A phenylalanine at the end of a strand, just ahead of a glycine and a helix, is the landmark of this site on a MoaD/ThiS family protein from a Planctomycetaceae bacterium. The binder is a nanobody, numbered sequentially along its chain. Every structure and binding effect here is computed, with nothing measured.

Target: MLVVNLGSMSHITVEFFGIPRERAGTSCVQIEATTLGQVVEQLAGQFPEFANHCFDDNEISTHCLVAVNAIHFTRDLNWKLAPGDTVQFLSADVGG

Starting nanobody: EVQLVESGGGLVQAGESLRLSCAASGSISNIEWMGWYRQPPGKQREGVAAIVSNDRTYYAESVKGRFAISKANAKNTVYLQMNSLRPEDTAVYYCKVIADIDSYWGQGTQVTVSS

Predicted complex (target, then binder):
């Protein structure tokens, strides 16, 4: 009611495609996060089969690409997220 | 093997329009994500627009209201309508497609906008 923390309502939609989607068992999920690293931590807790494929020691594995708002590819876990942002987990290039 | 063929680039004057096409050929199934990227001279490749499997679209702030992404599923083709072009839109434009578990990049098409 009276006090609202900066960034307290950073609702992030995470979308899964390809193998990430198969392993997560869903096409999307809502996460409260202000950085990409917080998204990674929460997904690792919620989706163990997805995490086994897409994360390696809390880093994004070479099997996975991550995009913010579908157009900014990044592996930087310190990437800041704003309310309403989306994060996409995609199959990486396999070269054939 | 899947190949992506971009077309529609060229030389135009500021304020004019171009329409880019990217057609996926070969044995391809279940396209989930299609997008356009560009590499301006001397700069890194940057995202322009994307369309995902449920037809949701995304745009870079610099092109919102001027560019429109669309697709023709029957032709495995993605389009980028580029209106009100500016000299800073000059770049090599690449398409990217994610189908099933594989992802592909096109070879690129040059867009040059003169003032």
């Amino acid at each position: 009611m009276l006090v609202v923390n900066l960034g307290s309502m950073s609702h992030i939609t995470v979308e899964f495609f390809g193998i990430p989607r198969e392993r997560a068992g869903t096409s999307c999920v809502q996460i409260e996060a202000t950085t990409l690293g917080q998204v990674v931590e929460q997904l690792a807790g919620q989706f163990p089969e997805f995490a086994n494929h897409c994360f390696d020691d809390n880093e994004i594995s070479t099997h996975c690409l991550v995009a913010v708002n579908a157009i900014h590819f990044t592996r930087d876990l310190n990437w800041k997220l704003a309310p309403g942002d989306t994060v996409q987990f995609l199959s990486a290039d396999v070269g054939g | 093997e899947v190949q992506l063929v971009e077309s529609g680039g060229g030389l135009v004057q500021a304020g004019e329009s171009l329409r880019l096409s990217c057609a996926a050929s070969g044995s391809i199934s279940n396209i989930e994500w299609m997008g356009w990227y560009r590499q301006p001279p001397g700069k890194q490749r940057e995202g322009v627009a994307a369309i995902v499997s449920n037809d949701r679209t995304y745009y870079a702030e610099s092109v919102k209201g001027r560019f429109a992404i669309s697709k023709a599923n029957a032709k495995n083709t993605v389009y980028l309508q580029m209106n009100s072009l500016r000299p800073e839109d000059t770049a090599v434009y690449y398409c990217k497609v994610i189908a099933d578990i594989d992802s592909y990049w096109g070879q690129g098409t040059q867009v040059t906008v003169s003032s």

That landmark is the target's Phe17, which the binder meets with Glu32 in CDR1 and Val52 in CDR2. Binder Glu32 also forms a salt bridge with target Arg21, while framework Tyr37 rests on target Phe73. Each variant is built on and compared with the reference, meaning the best design so far. Swaps are always in the binder.

V52Y puts an aromatic ring in CDR2, where valine packs against the target's Phe17. Predicted affinity decreases sharply. The variant has no reliable pose, so any reason is a guess, but a rigid ring may not fit the space valine fills. Val52 stays.

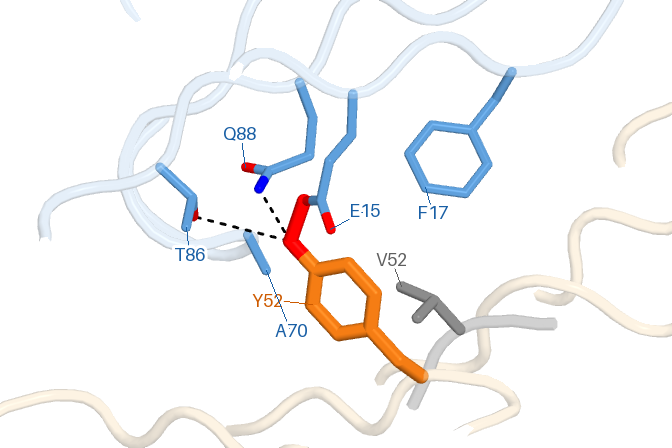
V52Y near target Glu15, Phe17 and Gln88, with the old side chain in gray, the new one in orange and target residues in blue. Throughout, dashed lines are the polar contacts of just the one model drawn; some don't hold up in repeat predictions, and the text doesn't count them.

D102M and Y104F change two CDR3 residues that only graze the target, the aspartate at Val94 and the tyrosine at Asp93. This variant is predicted to bind better and becomes the reference. Neither new side chain holds a lasting contact, so the contacts don't explain the gain. Removing a negative charge near the target's Asp93 might help.

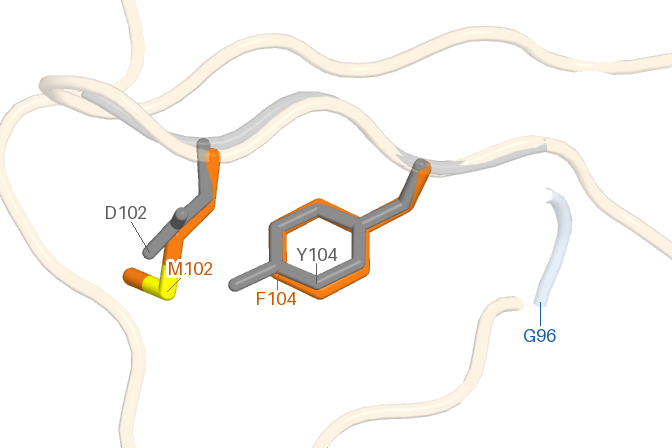
D102M and Y104F near target Gly96, with the old binder laid onto the new pose.

S53M lengthens a CDR2 serine that brushes target Phe17, and I101L reshapes a CDR3 isoleucine lying on target Gly18. Predicted affinity decreases, and both are dropped. Leucine keeps the Gly18 contact, methionine only skims target Arg21, and binder Tyr58 stops packing on target Thr86. The longer side chain may nudge CDR2, though this pair cannot separate the swaps.

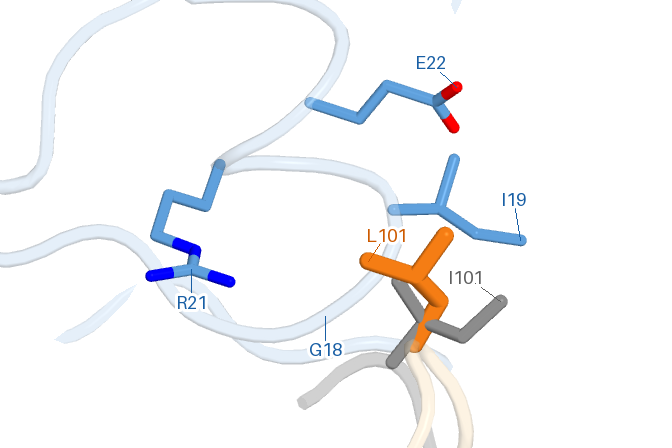
I101L beside target Gly18, Ile19, Arg21 and Glu22.

K96F and I98L both sit in CDR3, where the lysine forms a salt bridge with target Asp93 and the isoleucine packs on target Leu90. Together they increase predicted affinity, and both carry forward. Binder Phe96 now lies against target Phe73, and Leu98 spans target Phe17 and Leu90. Framework Tyr37 gains target Ile71, and framework Trp105 joins the packing on Phe73. A continuous hydrophobic patch is plausibly worth more than the salt bridge it replaces.

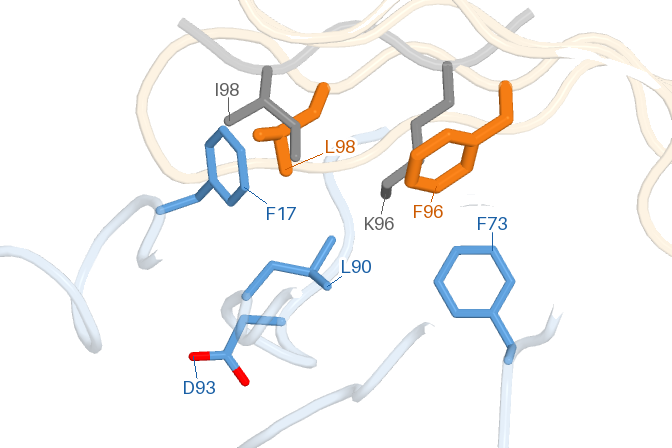
K96F and I98L among target Phe17, Phe73, Leu90 and Asp93.

F104Y restores the hydroxyl on a CDR3 ring that now just reaches target Gly95. Predicted affinity is essentially unchanged, so the reference keeps phenylalanine. The tyrosine merely brushes target Gly96. The hydroxyl seems unimportant here, which hints that D102M supplied the earlier gain.

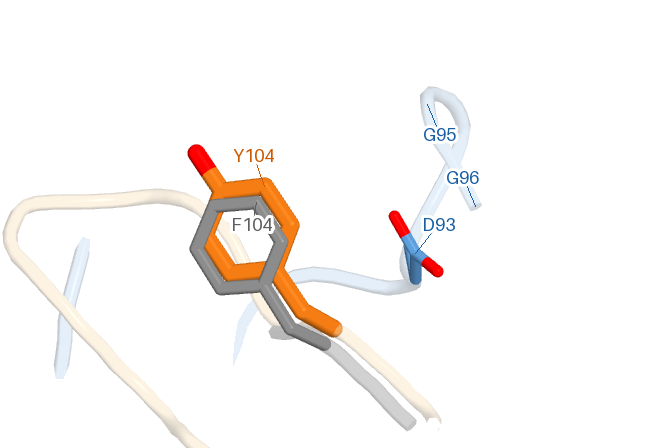
F104Y near target Asp93, Gly95 and Gly96.

I101L is paired with S103L in CDR3. The isoleucine packs on target Gly18 and Ile19, and the serine lightly touches the target's Ser91 and its tail from Asp93 to Gly95. The variant is predicted to bind much worse and is set aside. Binder Leu101 retains only Gly18, and Leu103 grazes target Leu65 and Gly95. Farther off, binder Glu32 loses its salt bridge, and Tyr37 loses both target Ile71 and a hydrogen bond to the target's Ala70 backbone. Extra bulk by the tail may shift the whole nanobody.

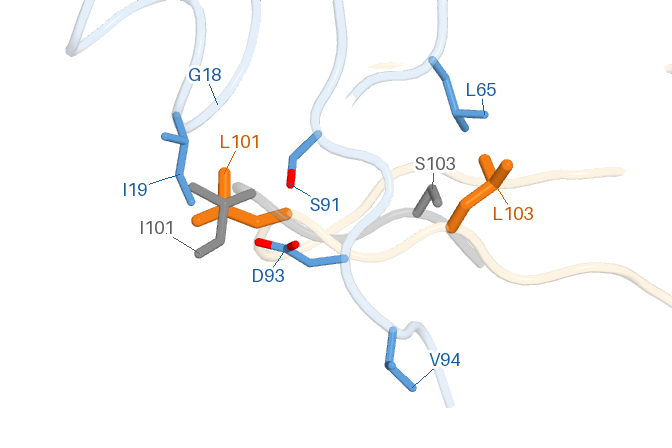
I101L and S103L with target Gly18, Ile19, Leu65, Ser91 and Asp93.

F96W enlarges the ring on target Phe73, while I101L again replaces the isoleucine on target Gly18 and Ile19. The result is a decrease in predicted affinity, and neither swap is kept. Tryptophan reaches both Phe73 and Leu90 on the target, but binder Tyr37 comes off target Ile71 and Trp105 off Phe73. Leucine again holds only Gly18. The larger ring may be crowding out its framework neighbours.

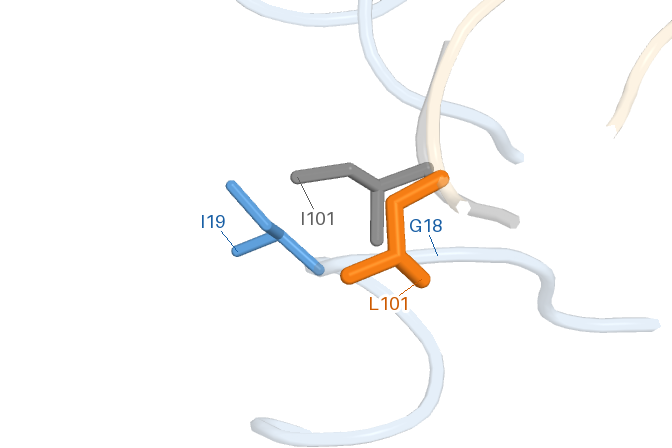
I101L next to target Gly18 and Ile19.

D55G removes a CDR2 side chain with no regular target partner, and L98I reverts the leucine on target Phe17 and Leu90. Predicted affinity decreases steeply, leaving the reference in place. Isoleucine keeps the same partners and glycine has none, yet binder Trp33 loses target Ala67 and Phe73, and Val52 loses Phe17. Either a looser CDR2 or isoleucine's branch near the backbone could be disturbing the central packing.

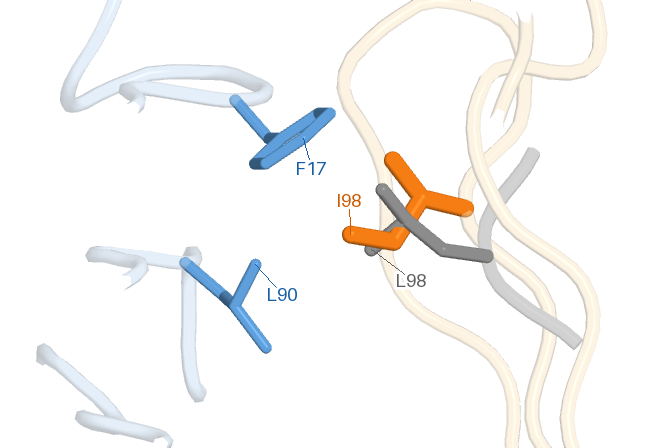
L98I with target Phe17 and Leu90.

Y58L and F96N remove two rings. The CDR2 tyrosine covers target Asn69, Ala70 and Ile71 and hydrogen-bonds to Thr86, while the phenylalanine rests on target Phe73. This combination is predicted to bind far worse and is discarded. No dependable pose emerges. A small polar amide is probably a poor partner for Phe73, although losing the tyrosine may contribute.

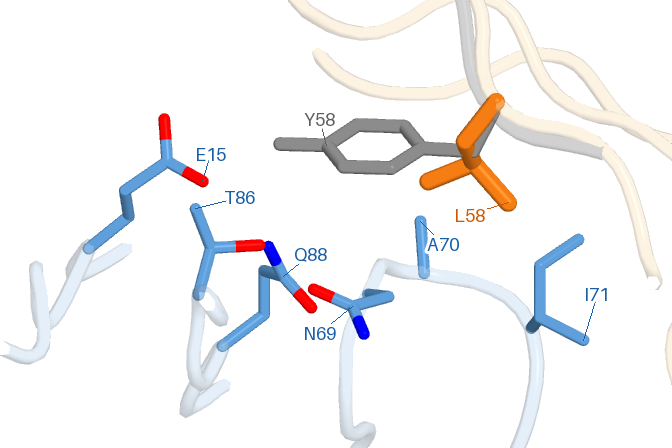
Y58L near target Asn69, Ala70, Ile71 and Thr86, with the variant laid onto the earlier design's pose.

Y58L, replacing that same tyrosine on the target's Asn69 to Ile71 stretch, now comes with M102Y, at a methionine that has settled against target Gly95. Predicted affinity holds about level, and the reference stands. Leucine keeps only Asn69, the new tyrosine packs on Gly95, and binder Val52 slips off target Phe17. Either the ring at 58 matters less than its contacts suggest, or the ring at 102 compensates.

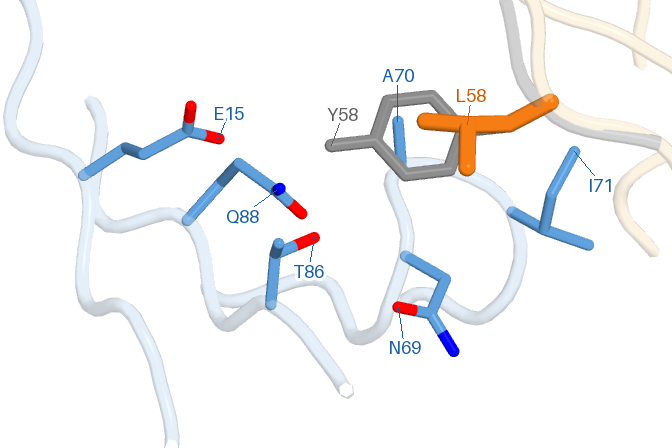
Y58L alongside target Asn69, Ala70, Ile71 and Thr86.

Y58L with L98I exchanges the tyrosine at that stretch and the leucine bridging target Phe17 and Leu90. The pair is predicted to bind worse and is not adopted. Binder Leu58 again touches only target Asn69, while Ile98 keeps leucine's partners. Binder Trp33 loses target Phe73, and Val52 loses Phe17. Both variants reverting to Ile98 weaken Trp33's packing, which suggests leucine fits better, though neither isolates the swap.

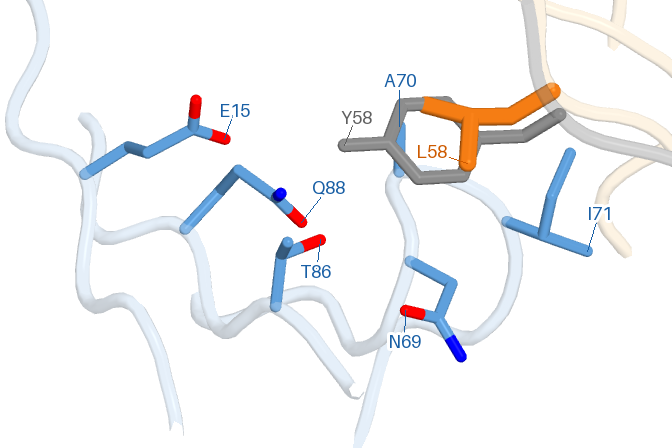
Y58L facing target Glu15, Asn69, Ile71 and Gln88.

W33E and S53A replace the CDR1 tryptophan nestled among target Phe17, Ala67, Ala70, Phe73, Gln88 and Leu90, and the serine that grazes Phe17. A large decrease in predicted affinity follows, so both are rejected. The model finds no convincing pose. The likelier cause is putting a charge where a broad ring covered a mostly nonpolar surface.

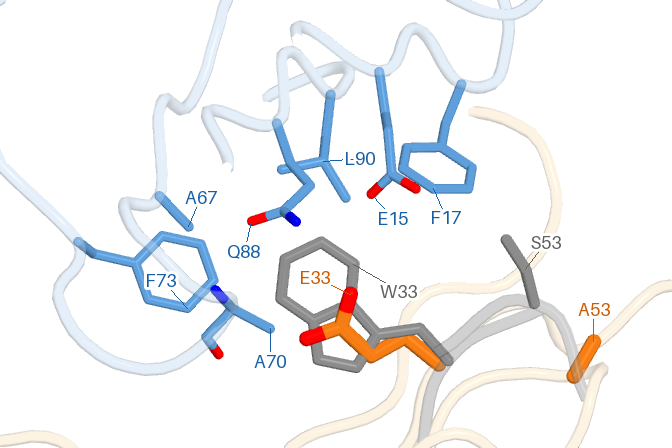
W33E and S53A with target Phe17, Ala67, Ala70, Phe73, Gln88 and Leu90.

V52R and F96K put positive charges in place of the valine on target Phe17 and the phenylalanine on target Phe73. The variant is predicted to bind much worse and goes no further. Its pose is too uncertain to read. Lysine at 96 gave a defined pose in earlier designs, so arginine may be what unsettles this one, though both swaps sacrifice hydrophobic packing.

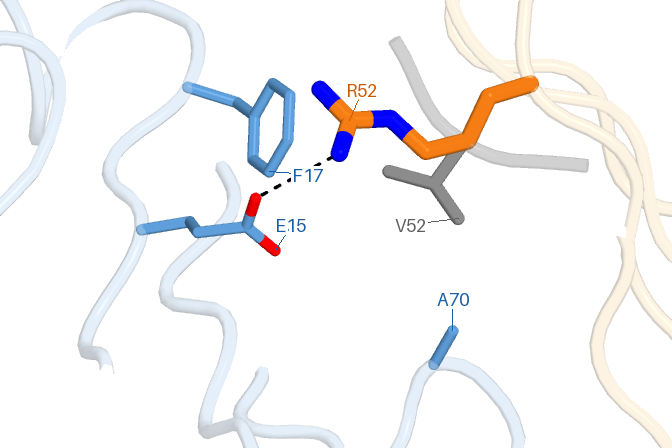
V52R near target Glu15, Phe17 and Ala70.

F96Q alone trades the ring on target Phe73 for a polar amide. Predicted affinity decreases greatly, and Phe96 stays. Glutamine hardly reaches Phe73, binder Trp105 loses it, and Tyr37 leaves target Ile71. A new hydrogen bond from binder Tyr58 to target Glu15 does not make up the difference. This single swap suggests that the phenyl ring holds the surrounding cluster together.

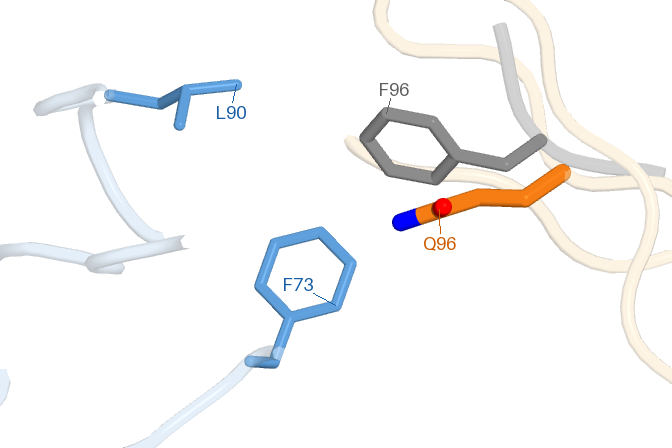
F96Q beside target Phe73 and Leu90.

I101L by itself changes the branching of the side chain on target Gly18 and Ile19. The variant is predicted to bind about as well as the reference, which keeps isoleucine. Leucine retains both partners, adds target Glu22 and makes a backbone hydrogen bond to target Ser91, while binder Trp33 loses target Phe73. This apparent even trade points to S103L, F96W and, on an older reference, S53M as the likelier causes of the earlier losses.

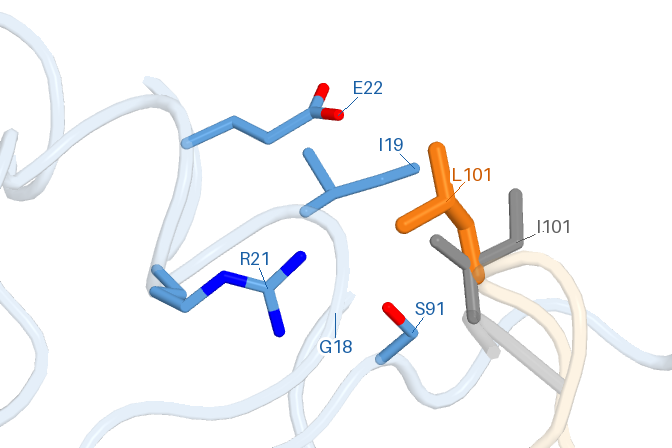
I101L with target Gly18, Ile19, Glu22 and Ser91.

S53G strips away the serine side chain that skims target Phe17. Predicted affinity scarcely moves, and serine is retained. Glycine makes no persistent contact, so the serine probably contributes little.

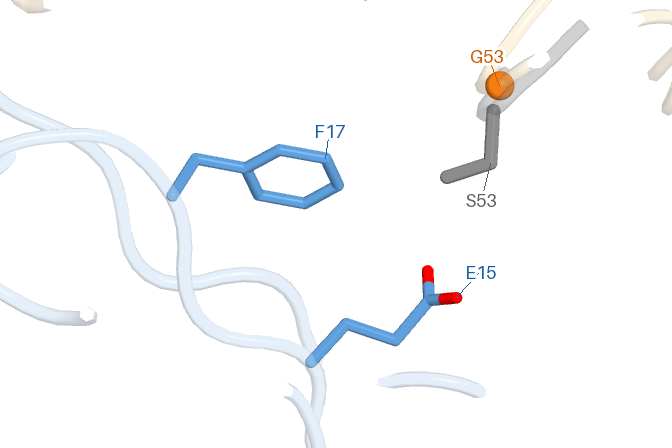
S53G near target Glu15 and Phe17.

V52M replaces the valine on target Phe17 with a longer, unbranched side chain. Predicted affinity increases, and this variant becomes the reference. Methionine packs on target Gln88 instead, while binder Arg56 loses its salt bridge to target Glu15. Being flexible and uncharged, methionine can probably thread into a space that suits neither tyrosine nor arginine.

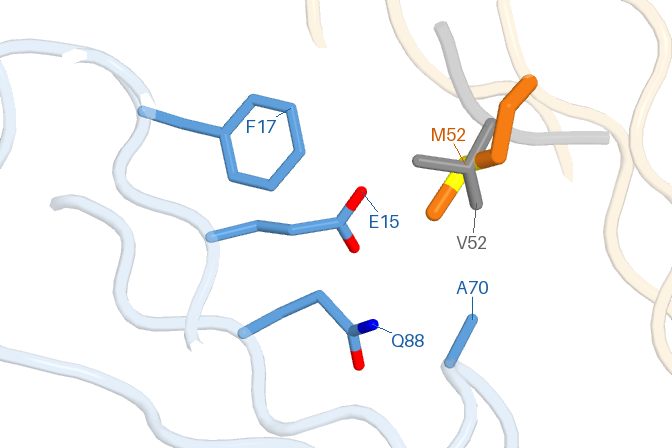
V52M among target Glu15, Phe17, Ala70 and Gln88.

That design is the best overall. It carries V52M, K96F, I98L, D102M and Y104F, has a confidently modelled interface, and is predicted to bind far better than the starting nanobody.

Final nanobody: EVQLVESGGGLVQAGESLRLSCAASGSISNIEWMGWYRQPPGKQREGVAAIMSNDRTYYAESVKGRFAISKANAKNTVYLQMNSLRPEDTAVYYCFVLADIMSFWGQGTQVTVSS

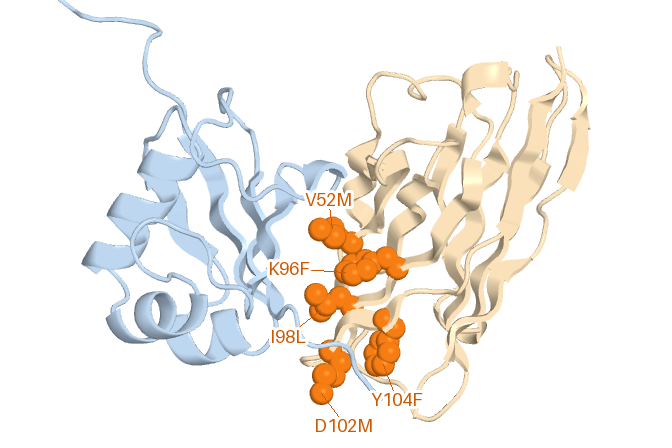
The final complex, with the target in pale blue, the binder in pale orange and side chains that differ from the start as orange spheres.

The predictions favor hydrophobic coverage of the target's Phe17, Phe73 and Leu90. On the binder, that means tryptophan at 33, probably leucine at 98, and phenylalanine at 96, which in the final model leans on Leu90 while framework Tyr37 and Trp105 cover Phe73. Position 52 does best with a flexible nonpolar chain reaching target Gln88. Around the rim, binder Glu32 pairs with target Arg21, Tyr58 covers target Asn69 to Ile71, and uncharged residues at 102 and 104 lie along target Gly95. Isoleucine or leucine serves at 101, and serine or glycine at 53.

The predictions argue against polar side chains at 96, a ring at 52, and, from paired swaps only, charge at 33 or 52 and extra bulk at 53, 96 or 103. The salt bridges to target Asp93 and Glu15 look expendable when nonpolar packing improves in exchange.